# A nanobody against a Williamsia herbipolensis histidine phosphatase

The starting design is a nanobody that finds no dependable position on its target, a histidine phosphatase family protein from Williamsia herbipolensis. Structures and binding verdicts here are all computed, and none has been tested by experiment.

Target sequence: MRFGAESSDLDDRGRRDARTLGESLGAVPDVVLSGPEASVRQTARALGERVHVVPELRSVDLGSWTGRLPEDIPVEALALWFSDVTSTPHGGESVAAFVARVAAWFAHHIGSPAEAPSTPPPPSTVVVVAKPVVQAVVAHLGTAGVAGYFAVDVRPASLHTVSGGIVRAGL

Starting nanobody: QVQLQESGGGLVQPGGSLRLSCAASGSTSSIALMGWYRQAPGKQRELVAAITTSGSTYYADSVKGRFTISRDNAKNTVYLQMNSLKPEDTAVYYCTATGKTPERMYWGQGTQVTVSS

Folding the sequences together gives this model.
């Protein structure tokens, strides 16, 4: 598997996973939002005909690592990436910057989790994003914060509920 | 899910040797890199050695020539042979594995290595 694979079109397995996810939702959501990647948009269209693309929900910018195999990356650069959330060994976004970008968007558009218990339920929203974006949201909401990013386990084509749910494209 | 089990730590005199082992279990086909980090009290974790599935290795300057990392792909196990141990090698040693995607790193529980007379 190459870094940045979510920018590619879905393959046959990915298309099957997206169809299964759409069937598992049951009801059509009130709002469908999508990250901008090709596979993510294709997954989102399986959930509804009108999909609004949100550029701020793009996956982490992996810079010069995009399209490369992990085996082709110097081991010390890989180790730095996983051990220092502020590092940019690829020249793209750090984990910290990526999580901050995603978290800021959710805080502005979906509302604060800290206030959720005292407000009426919002309309159902499905947000379809690449796996790293789900990791960013889960890490941001967790007690460890950004430091927990790499420990978050996100299953392909999984559903995570945050004020209406988060849906990840299968790869 | 990948789980990592370290073994082989302990107390040893300066100049001595220890061999650490780390067995990986679970979804091991997704592992691209395995390695060892160490953390001494009050210090940051540092990469000690790493090895890819193809056998490419990395060593920190502080351990080159004294430590050797090797891998048994059939057993999904990596080894760290530590020779000519020094008191500054005293630390908790953590086995790590990284997946074939840049999002996931697995850590063992750690094993204590103490080098003292």
């Amino acid at each position: 598997m190459r870094f940045g694979a979510e920018s590619s079109d879905l393959d046959d397995r990915g298309r099957r996973d997206a169809r299964t996810l759409g069937e598992s939702l049951g009801a059509v959501p009130d709002v469908v939002l999508s990250g901008p990647e090709a596979s993510v948009r294709q997954t989102a269209r399986a959930l509804g005909e009108r999909v609004h693309v949100v550029p701020e929900l793009r996956s982490v910018d992996l810079g010069s690592w995009t399209g490369r195999l992990p085996e082709d990356i110097p081991v010390e650069a890989l180790a730095l990436w996983f051990s220092d959330v502020t590092s940019t060994p690829h020249g793209g976004e750090s984990v910290a910057a990526f999580v901050a970008r995603v978290a800021a968007w959710f805080a502005h558009h979906i509302g604060s989790p800290a206030e959720a218990p005292s407000t009426p339920p919002p309309p159902s929203t499905v947000v379809v994003v690449a796996k790293p974006v789900v990791q960013a949201v889960v890490a941001h909401l967790g007690t460890a914060g950004v430091a927990g990013y790499f420990a978050v386990d996100v299953r392909p084509a999984s559903l995570h509920t945050v004020s209406g749910g988060i849906v990840r494209a299968g790869l | 899910q990948v789980q990592l089990q370290e073994s082989g730590g302990g107390l040893v005199q300066p100049g001595g040797s220890l061999r650490l082992s780390c067995a990986a279990s679970g979804s091991t086909s997704s592992i691209a890199l395995m390695g060892w980090y160490r953390q001494a009290p009050g210090k940051q974790r540092e990469l000690v050695a790493a090895i890819t599935t193809s056998g490419s290795t990395y060593y920190a300057d502080s351990v080159k020539g004294r430590f050797t990392i090797s891998r048994d792909n059939a057993k999904n196990t990596v080894y760290l042979q530590m020779n000519s141990l020094k008191p500054e090698d005293t630390a908790v040693y953590y086995c790590t594995a990284t997946g074939k995607t840049p999002e996931r790193m697995y850590w063992g529980q750690g094993t204590q290595v103490t080098v003292s007379s």

Residues are numbered sequentially along each chain, without an antibody numbering scheme. Each round makes replacements in the nanobody's parent sequence, the best design so far, and is judged against it.

## CDR1 and the middle of CDR3

What happens with valine in place of Leu33 and alanine in place of Pro102? Neither original residue has a reliable contact. The result is a poorer predicted binder and is discarded. It too lacks a settled position, so contacts offer no explanation.

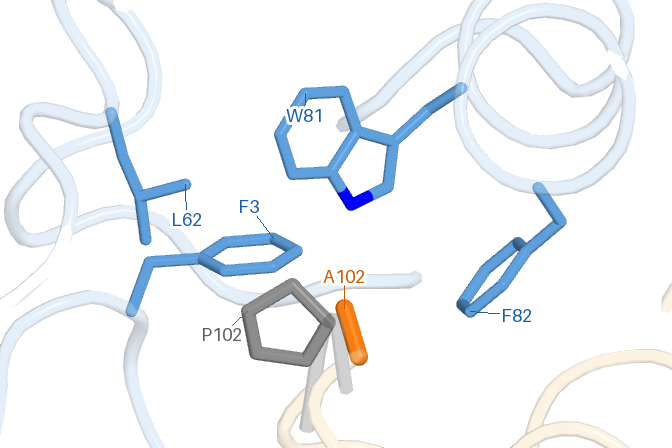
Alanine in place of Pro102 near the target's Phe3, Leu62, Trp81 and Phe82, with the old side chain gray, the new one orange and target residues blue. Each close-up shows one of several predicted models, with close polar atoms joined by dashes; some don't hold up in repeat predictions, and the text doesn't count them.

How does proline in place of Leu33 fare alone? The leucine still has no defined partner. This is also a poorer predicted binder, and the parent sequence stays. Proline might constrain CDR1 awkwardly, but the placement is too uncertain to tell.

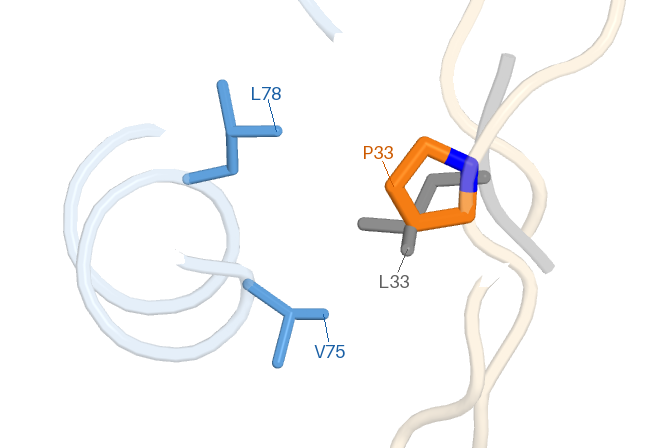
Proline in place of Leu33, with the target's Val75 and Leu78.

What about phenylalanine in place of Pro102, another residue without a dependable contact? This design is a better predicted binder and becomes the parent sequence. The nanobody now sits in a defined position. Phe102 rests against the target's Leu62, Trp65, Arg68, Leu69, Pro70, Ile73 and Leu78, and its backbone hydrogen-bonds to the target's Trp81. The large ring probably anchors CDR3 in this mostly hydrophobic pocket.

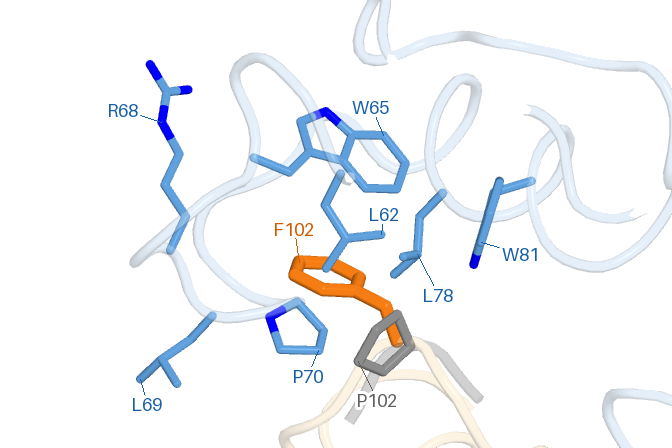
Phenylalanine in place of Pro102, with target residues including Leu62, Trp65, Pro70, Leu78 and Trp81.

What does valine in place of Phe102, the occupant of that pocket, do? It makes a far poorer predicted binder and is dropped. The defined position disappears. Valine is hydrophobic too, but is probably too short to reach the surfaces the ring covers.

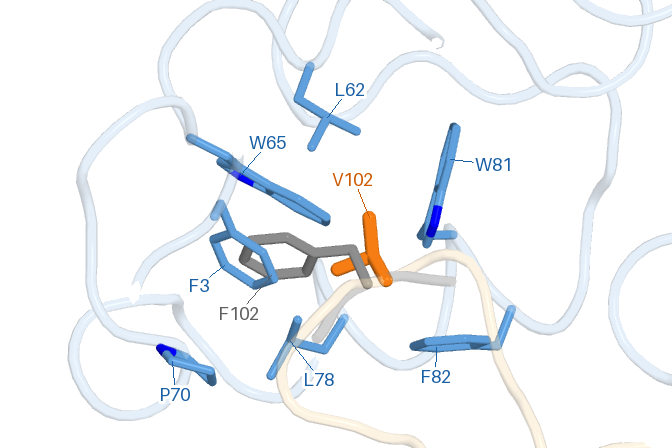
Valine in place of Phe102, with target residues including Leu62, Trp65, Leu78 and Trp81.

## CDR3 and the neighboring loops

Suppose isoleucine goes in place of Thr28, serine in place of Tyr58 and leucine in place of Phe102? Thr28 has no lasting contact, Tyr58 lies against the target's Val75 and Glu76, and Phe102 fills the pocket. The combination is a poorer predicted binder and is not kept.

Ile28 makes no lasting contact either, and Ser58 retains the tyrosine's partners. Leu102 keeps the backbone hydrogen bond and touches the target's Phe3, Leu62, Trp65, Trp81 and Phe82, but misses the stretch from Arg68 to Leu78. The nanobody's Lys100 also trades its salt bridge with the target's Glu71 for contact with Pro70. A less complete fit in the pocket is a plausible cause, though no replacement is isolated.

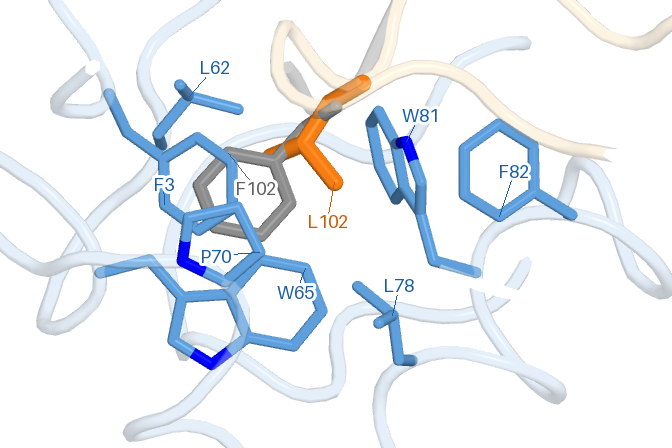
Leucine in place of Phe102, with target residues including Phe3, Leu62, Trp65, Trp81 and Phe82.

What follows from tryptophan in place of Tyr58, glutamate in place of Lys100 and serine in place of Glu103? Tyr58 touches the target's Val75 and Glu76, and Lys100 pairs with its Glu71. Glu103 contacts the target's Pro132 and makes a backbone hydrogen bond to its Gln135. This variant is a far poorer predicted binder and is set aside. It has no reliable placement. Glu100 may repel the glutamate that lysine attracted, but either other replacement could contribute.

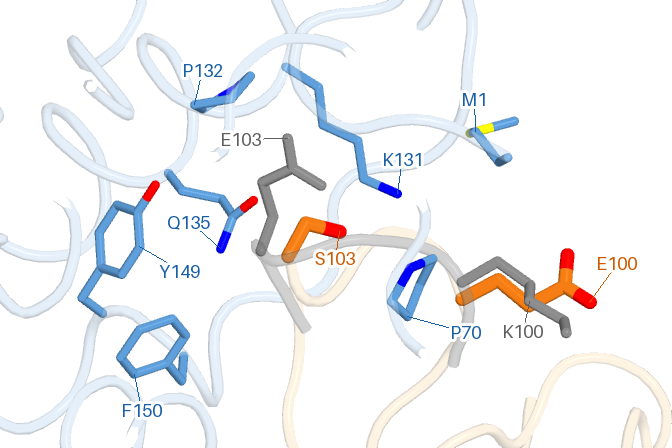
Serine in place of Glu103 and glutamate in place of Lys100, with target residues including Pro70, Lys131, Pro132 and Gln135.

How do proline in place of Ser30 and serine in place of Thr101 fare? Ser30 has no persistent partner, and Thr101 only grazes the target's Pro70 and Phe82. The pair gives a poorer predicted binder, leaving the parent sequence unchanged.

Pro30 stays clear of the target, and Ser101 brushes its Met1. Lys100 loses the salt bridge, while Phe102 leaves the target's Leu62 and picks up Phe3 and Phe82. The cost may therefore be indirect, through a change in how CDR3 sits.

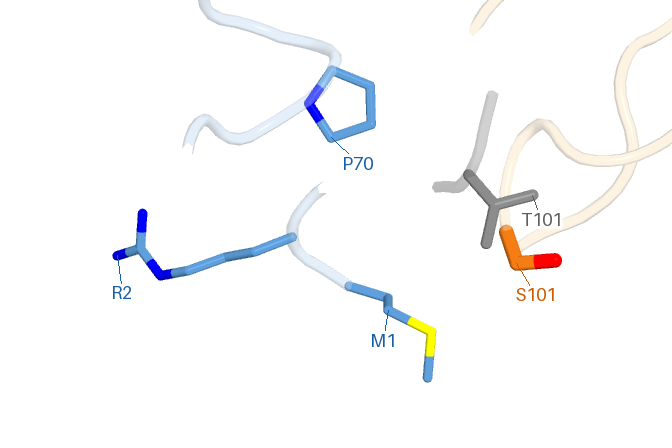
Serine in place of Thr101, with the target's Met1, Arg2 and Pro70.

## The end of CDR3

What comes of asparagine in place of Arg104 and leucine in place of Met105? Arg104 lies against the target's Val152 and Asp153. Met105 touches the target's Phe82 and shares a backbone-to-backbone hydrogen bond with its Phe150. The design is a better predicted binder, and both replacements carry forward.

Asn104 hydrogen-bonds to the target's Lys131 and to the backbone of Phe150 and Val152, while Leu105 preserves the methionine's contacts. A short amide can both donate and accept hydrogen bonds, and probably suits this loop better than arginine does, although it is not tested alone.

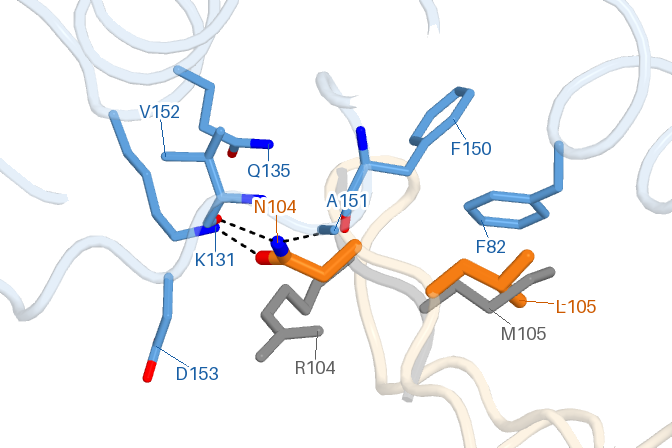
Asparagine in place of Arg104 and leucine in place of Met105, with target residues including Phe82, Lys131, Phe150 and Val152.

## The face around the target's Pro70 and Val75

Does isoleucine in place of Leu33 matter? In this parent sequence, the leucine touches the target's Leu78. The isomer makes a better predicted binder and is retained.

Ile33 contacts the target's Pro70 instead. The nanobody's Thr98 also reaches Pro70, Glu103 gains contact with the target's Lys131, and Phe102 gives up some packing against the target's Trp81. Branching nearer the backbone may fit this spot well. The earlier valine branches similarly, but it is shorter and came with Ala102 in an unanchored design.

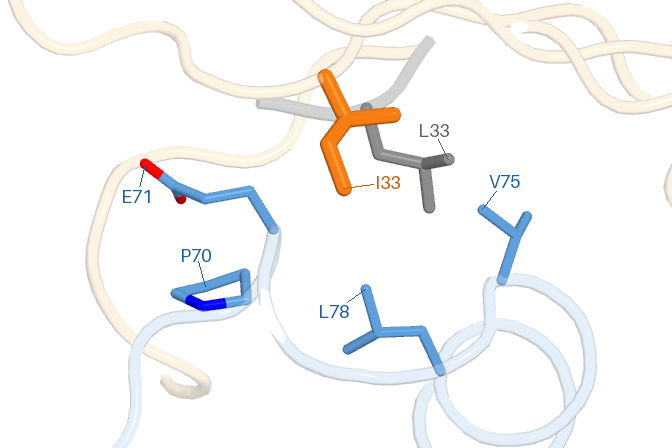
Isoleucine in place of Leu33, with the target's Pro70, Glu71, Val75 and Leu78.

What is the effect of phenylalanine in place of Tyr58, proline in place of Thr98 and asparagine in place of Phe102? Tyr58 covers the target's Val75 and Glu76, Thr98 touches its Pro70 and Phe82, and Phe102 occupies the pocket. Together they yield a poorer predicted binder, which is discarded.

The nanobody shifts. Phe58 keeps the tyrosine's partners, and Pro98 keeps only Phe82. Asn102 touches the target's Phe3 and Pro70 and hydrogen-bonds to its Met1 backbone. Ile33 moves back to the target's Leu78, and Asn104 loses its bonds to the target backbone. Exchanging the hydrophobic anchor for a small polar group is the likeliest cause.

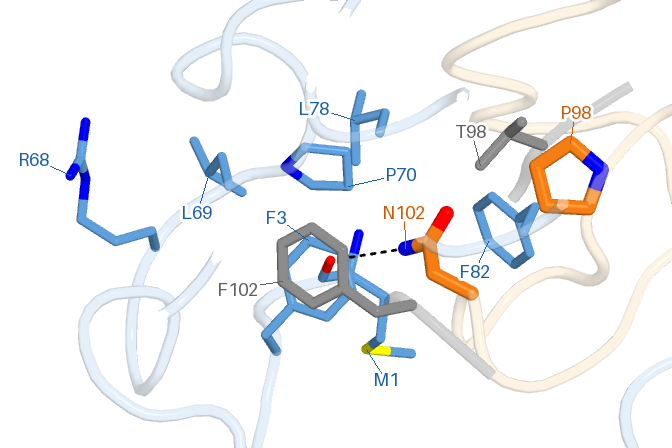
Asparagine in place of Phe102 and proline in place of Thr98, with target residues including Met1, Phe3, Pro70 and Phe82.

And phenylalanine in place of Tyr58, this time with phenylalanine in place of Leu105? Tyr58 has the same partners as before, while Leu105 touches the target's Phe82 and bonds to its Phe150 backbone. A better predicted binder results and becomes the parent sequence.

Phe58 still covers the target's Val75 and Glu76, so the hydroxyl seems dispensable. Phe105 keeps the leucine's contacts and also packs against Phe150, although Glu103 loses its packing against the target's Lys131. The added aromatic contact may explain the gain, but the credit cannot be divided.

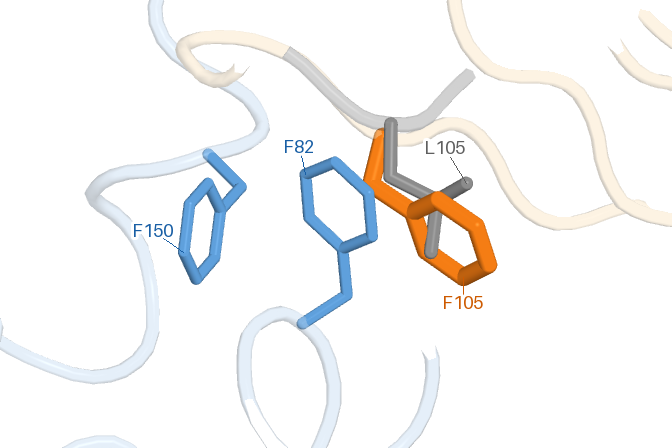
Phenylalanine in place of Leu105, with the target's Phe82 and Phe150.

What if phenylalanine goes in place of Ile33 and glutamate in place of Phe58? Ile33 meets the target's Pro70, and Phe58 meets its Val75 and Glu76. This is a poorer predicted binder, so neither is adopted.

Phe33 touches both Pro70 and Leu78 on the target, but Glu58 retains only Val75. Glu103 also loses a salt bridge with the target's Lys131. Repulsion between Glu58 and the target's Glu76 could be responsible, as could the extra bulk at position 33.

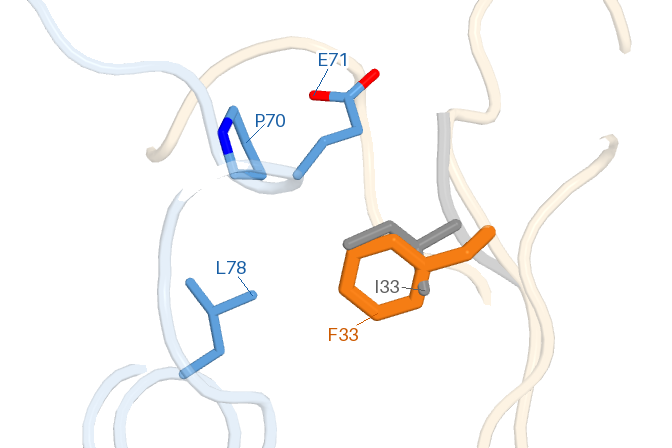
Phenylalanine in place of Ile33, with the target's Pro70, Glu71 and Leu78.

How does leucine in place of Ala32 fare? The alanine sits against the target's Glu71. This single replacement gives a far poorer predicted binder and is dropped.

Leu32 has no lasting target contact. Ile33, Thr98 and Phe102 lose the target's Pro70, Phe82 and Trp65 respectively, while the framework's Tyr37 gains contact with the target's Ala79 and Ser83. Leucine probably cannot fit where alanine does, and so unsettles the neighboring loops.

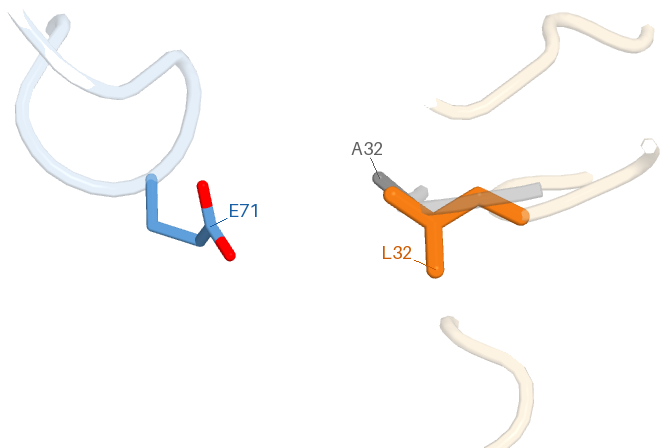
Leucine in place of Ala32, with the target's Glu71.

## CDR3 and CDR2 around the pocket

What happens with methionine in place of Phe102 and tyrosine in place of Asn104? Phe102 holds the pocket, and Asn104 hydrogen-bonds to the target's Lys131, Phe150 and Val152. The outcome is a far poorer predicted binder, and the parent sequence stands. No dependable placement remains. Flexible methionine may be a weak substitute for the ring, and tyrosine may be too large for the amide's site.

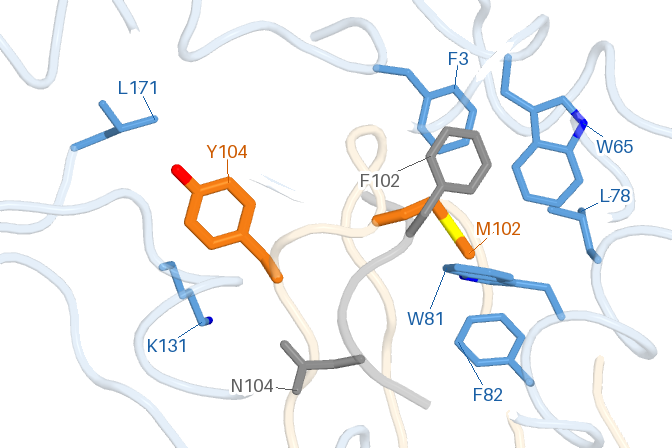
Methionine in place of Phe102 and tyrosine in place of Asn104, with target residues including Trp65, Leu78, Trp81 and Lys131.

What about arginine in place of Ser54, aspartate in place of Thr101 and phenylalanine in place of Glu103? Ser54 has no regular partner, and Thr101 skims the target's Pro70 and Phe82. Glu103 forms a salt bridge with the target's Lys131, touches its Pro132 and bonds through the backbone to its Gln135. The design is a better predicted binder, and all three are kept.

Arg54 forms salt bridges with the target's Glu71 and Asp72. Asp101 touches the target's Phe3 and takes over the pairing with Lys131. Phe103 keeps the backbone bond and packs against the target's Val60, Leu62, Pro132 and Tyr149. The framework's Leu47 loses contact with the target's Ala79. The replacements seem to cooperate, preserving a charge pair while covering more hydrophobic surface, but none is tested separately.

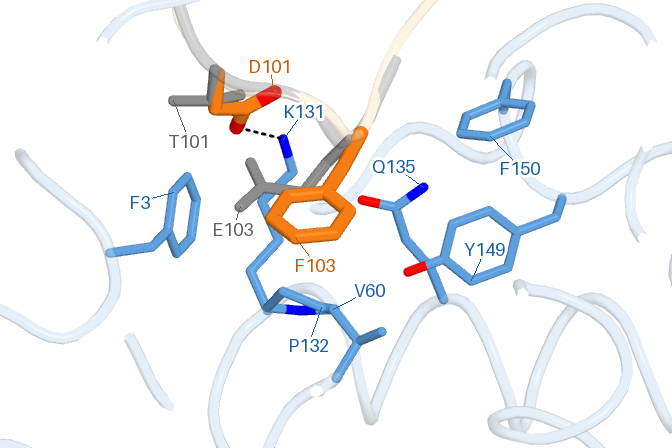
Phenylalanine in place of Glu103 and aspartate in place of Thr101, with target residues including Phe3, Val60, Lys131, Pro132 and Tyr149.

## The whole interface

That last design is the best overall, a far better predicted binder than the start, with a confidently modelled interface. It carries Ile33, Arg54, Phe58, Asp101, Phe102, Phe103, Asn104 and Phe105.

Final nanobody: QVQLQESGGGLVQPGGSLRLSCAASGSTSSIAIMGWYRQAPGKQRELVAAITTRGSTFYADSVKGRFTISRDNAKNTVYLQMNSLKPEDTAVYYCTATGKDFFNFYWGQGTQVTVSS

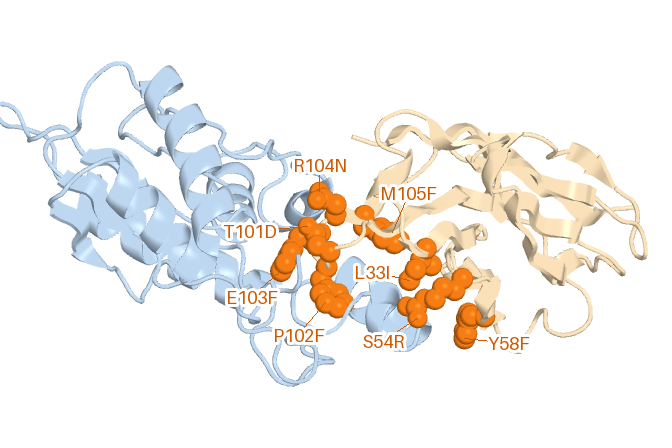
The final complex, with the target pale blue, the nanobody pale orange and side chains that differ from the start as orange spheres.

The predictions favor a CDR3 anchored by phenylalanine at position 102, in the target pocket lined by Leu62, Trp65, Pro70 and Leu78. They also favor aromatic rings at 103, beside the target's Pro132 and Tyr149, and at 105, against its Phe82 and Phe150. An acid at 101 and a short amide at 104 complement the target's Lys131 and nearby backbone. Apart from the ring at 102, these preferences rest on combined replacements.

Outside CDR3, the predictions favor small alanine at 32, isoleucine at 33 against the target's Pro70, a positive charge at 54 facing its Glu71 and Asp72, and a ring at 58 over its Val75. They disfavor bulk at 32 and smaller or polar side chains at 102. More tentatively, they argue against large residues at 104 and acids facing the target's Glu71 or Glu76.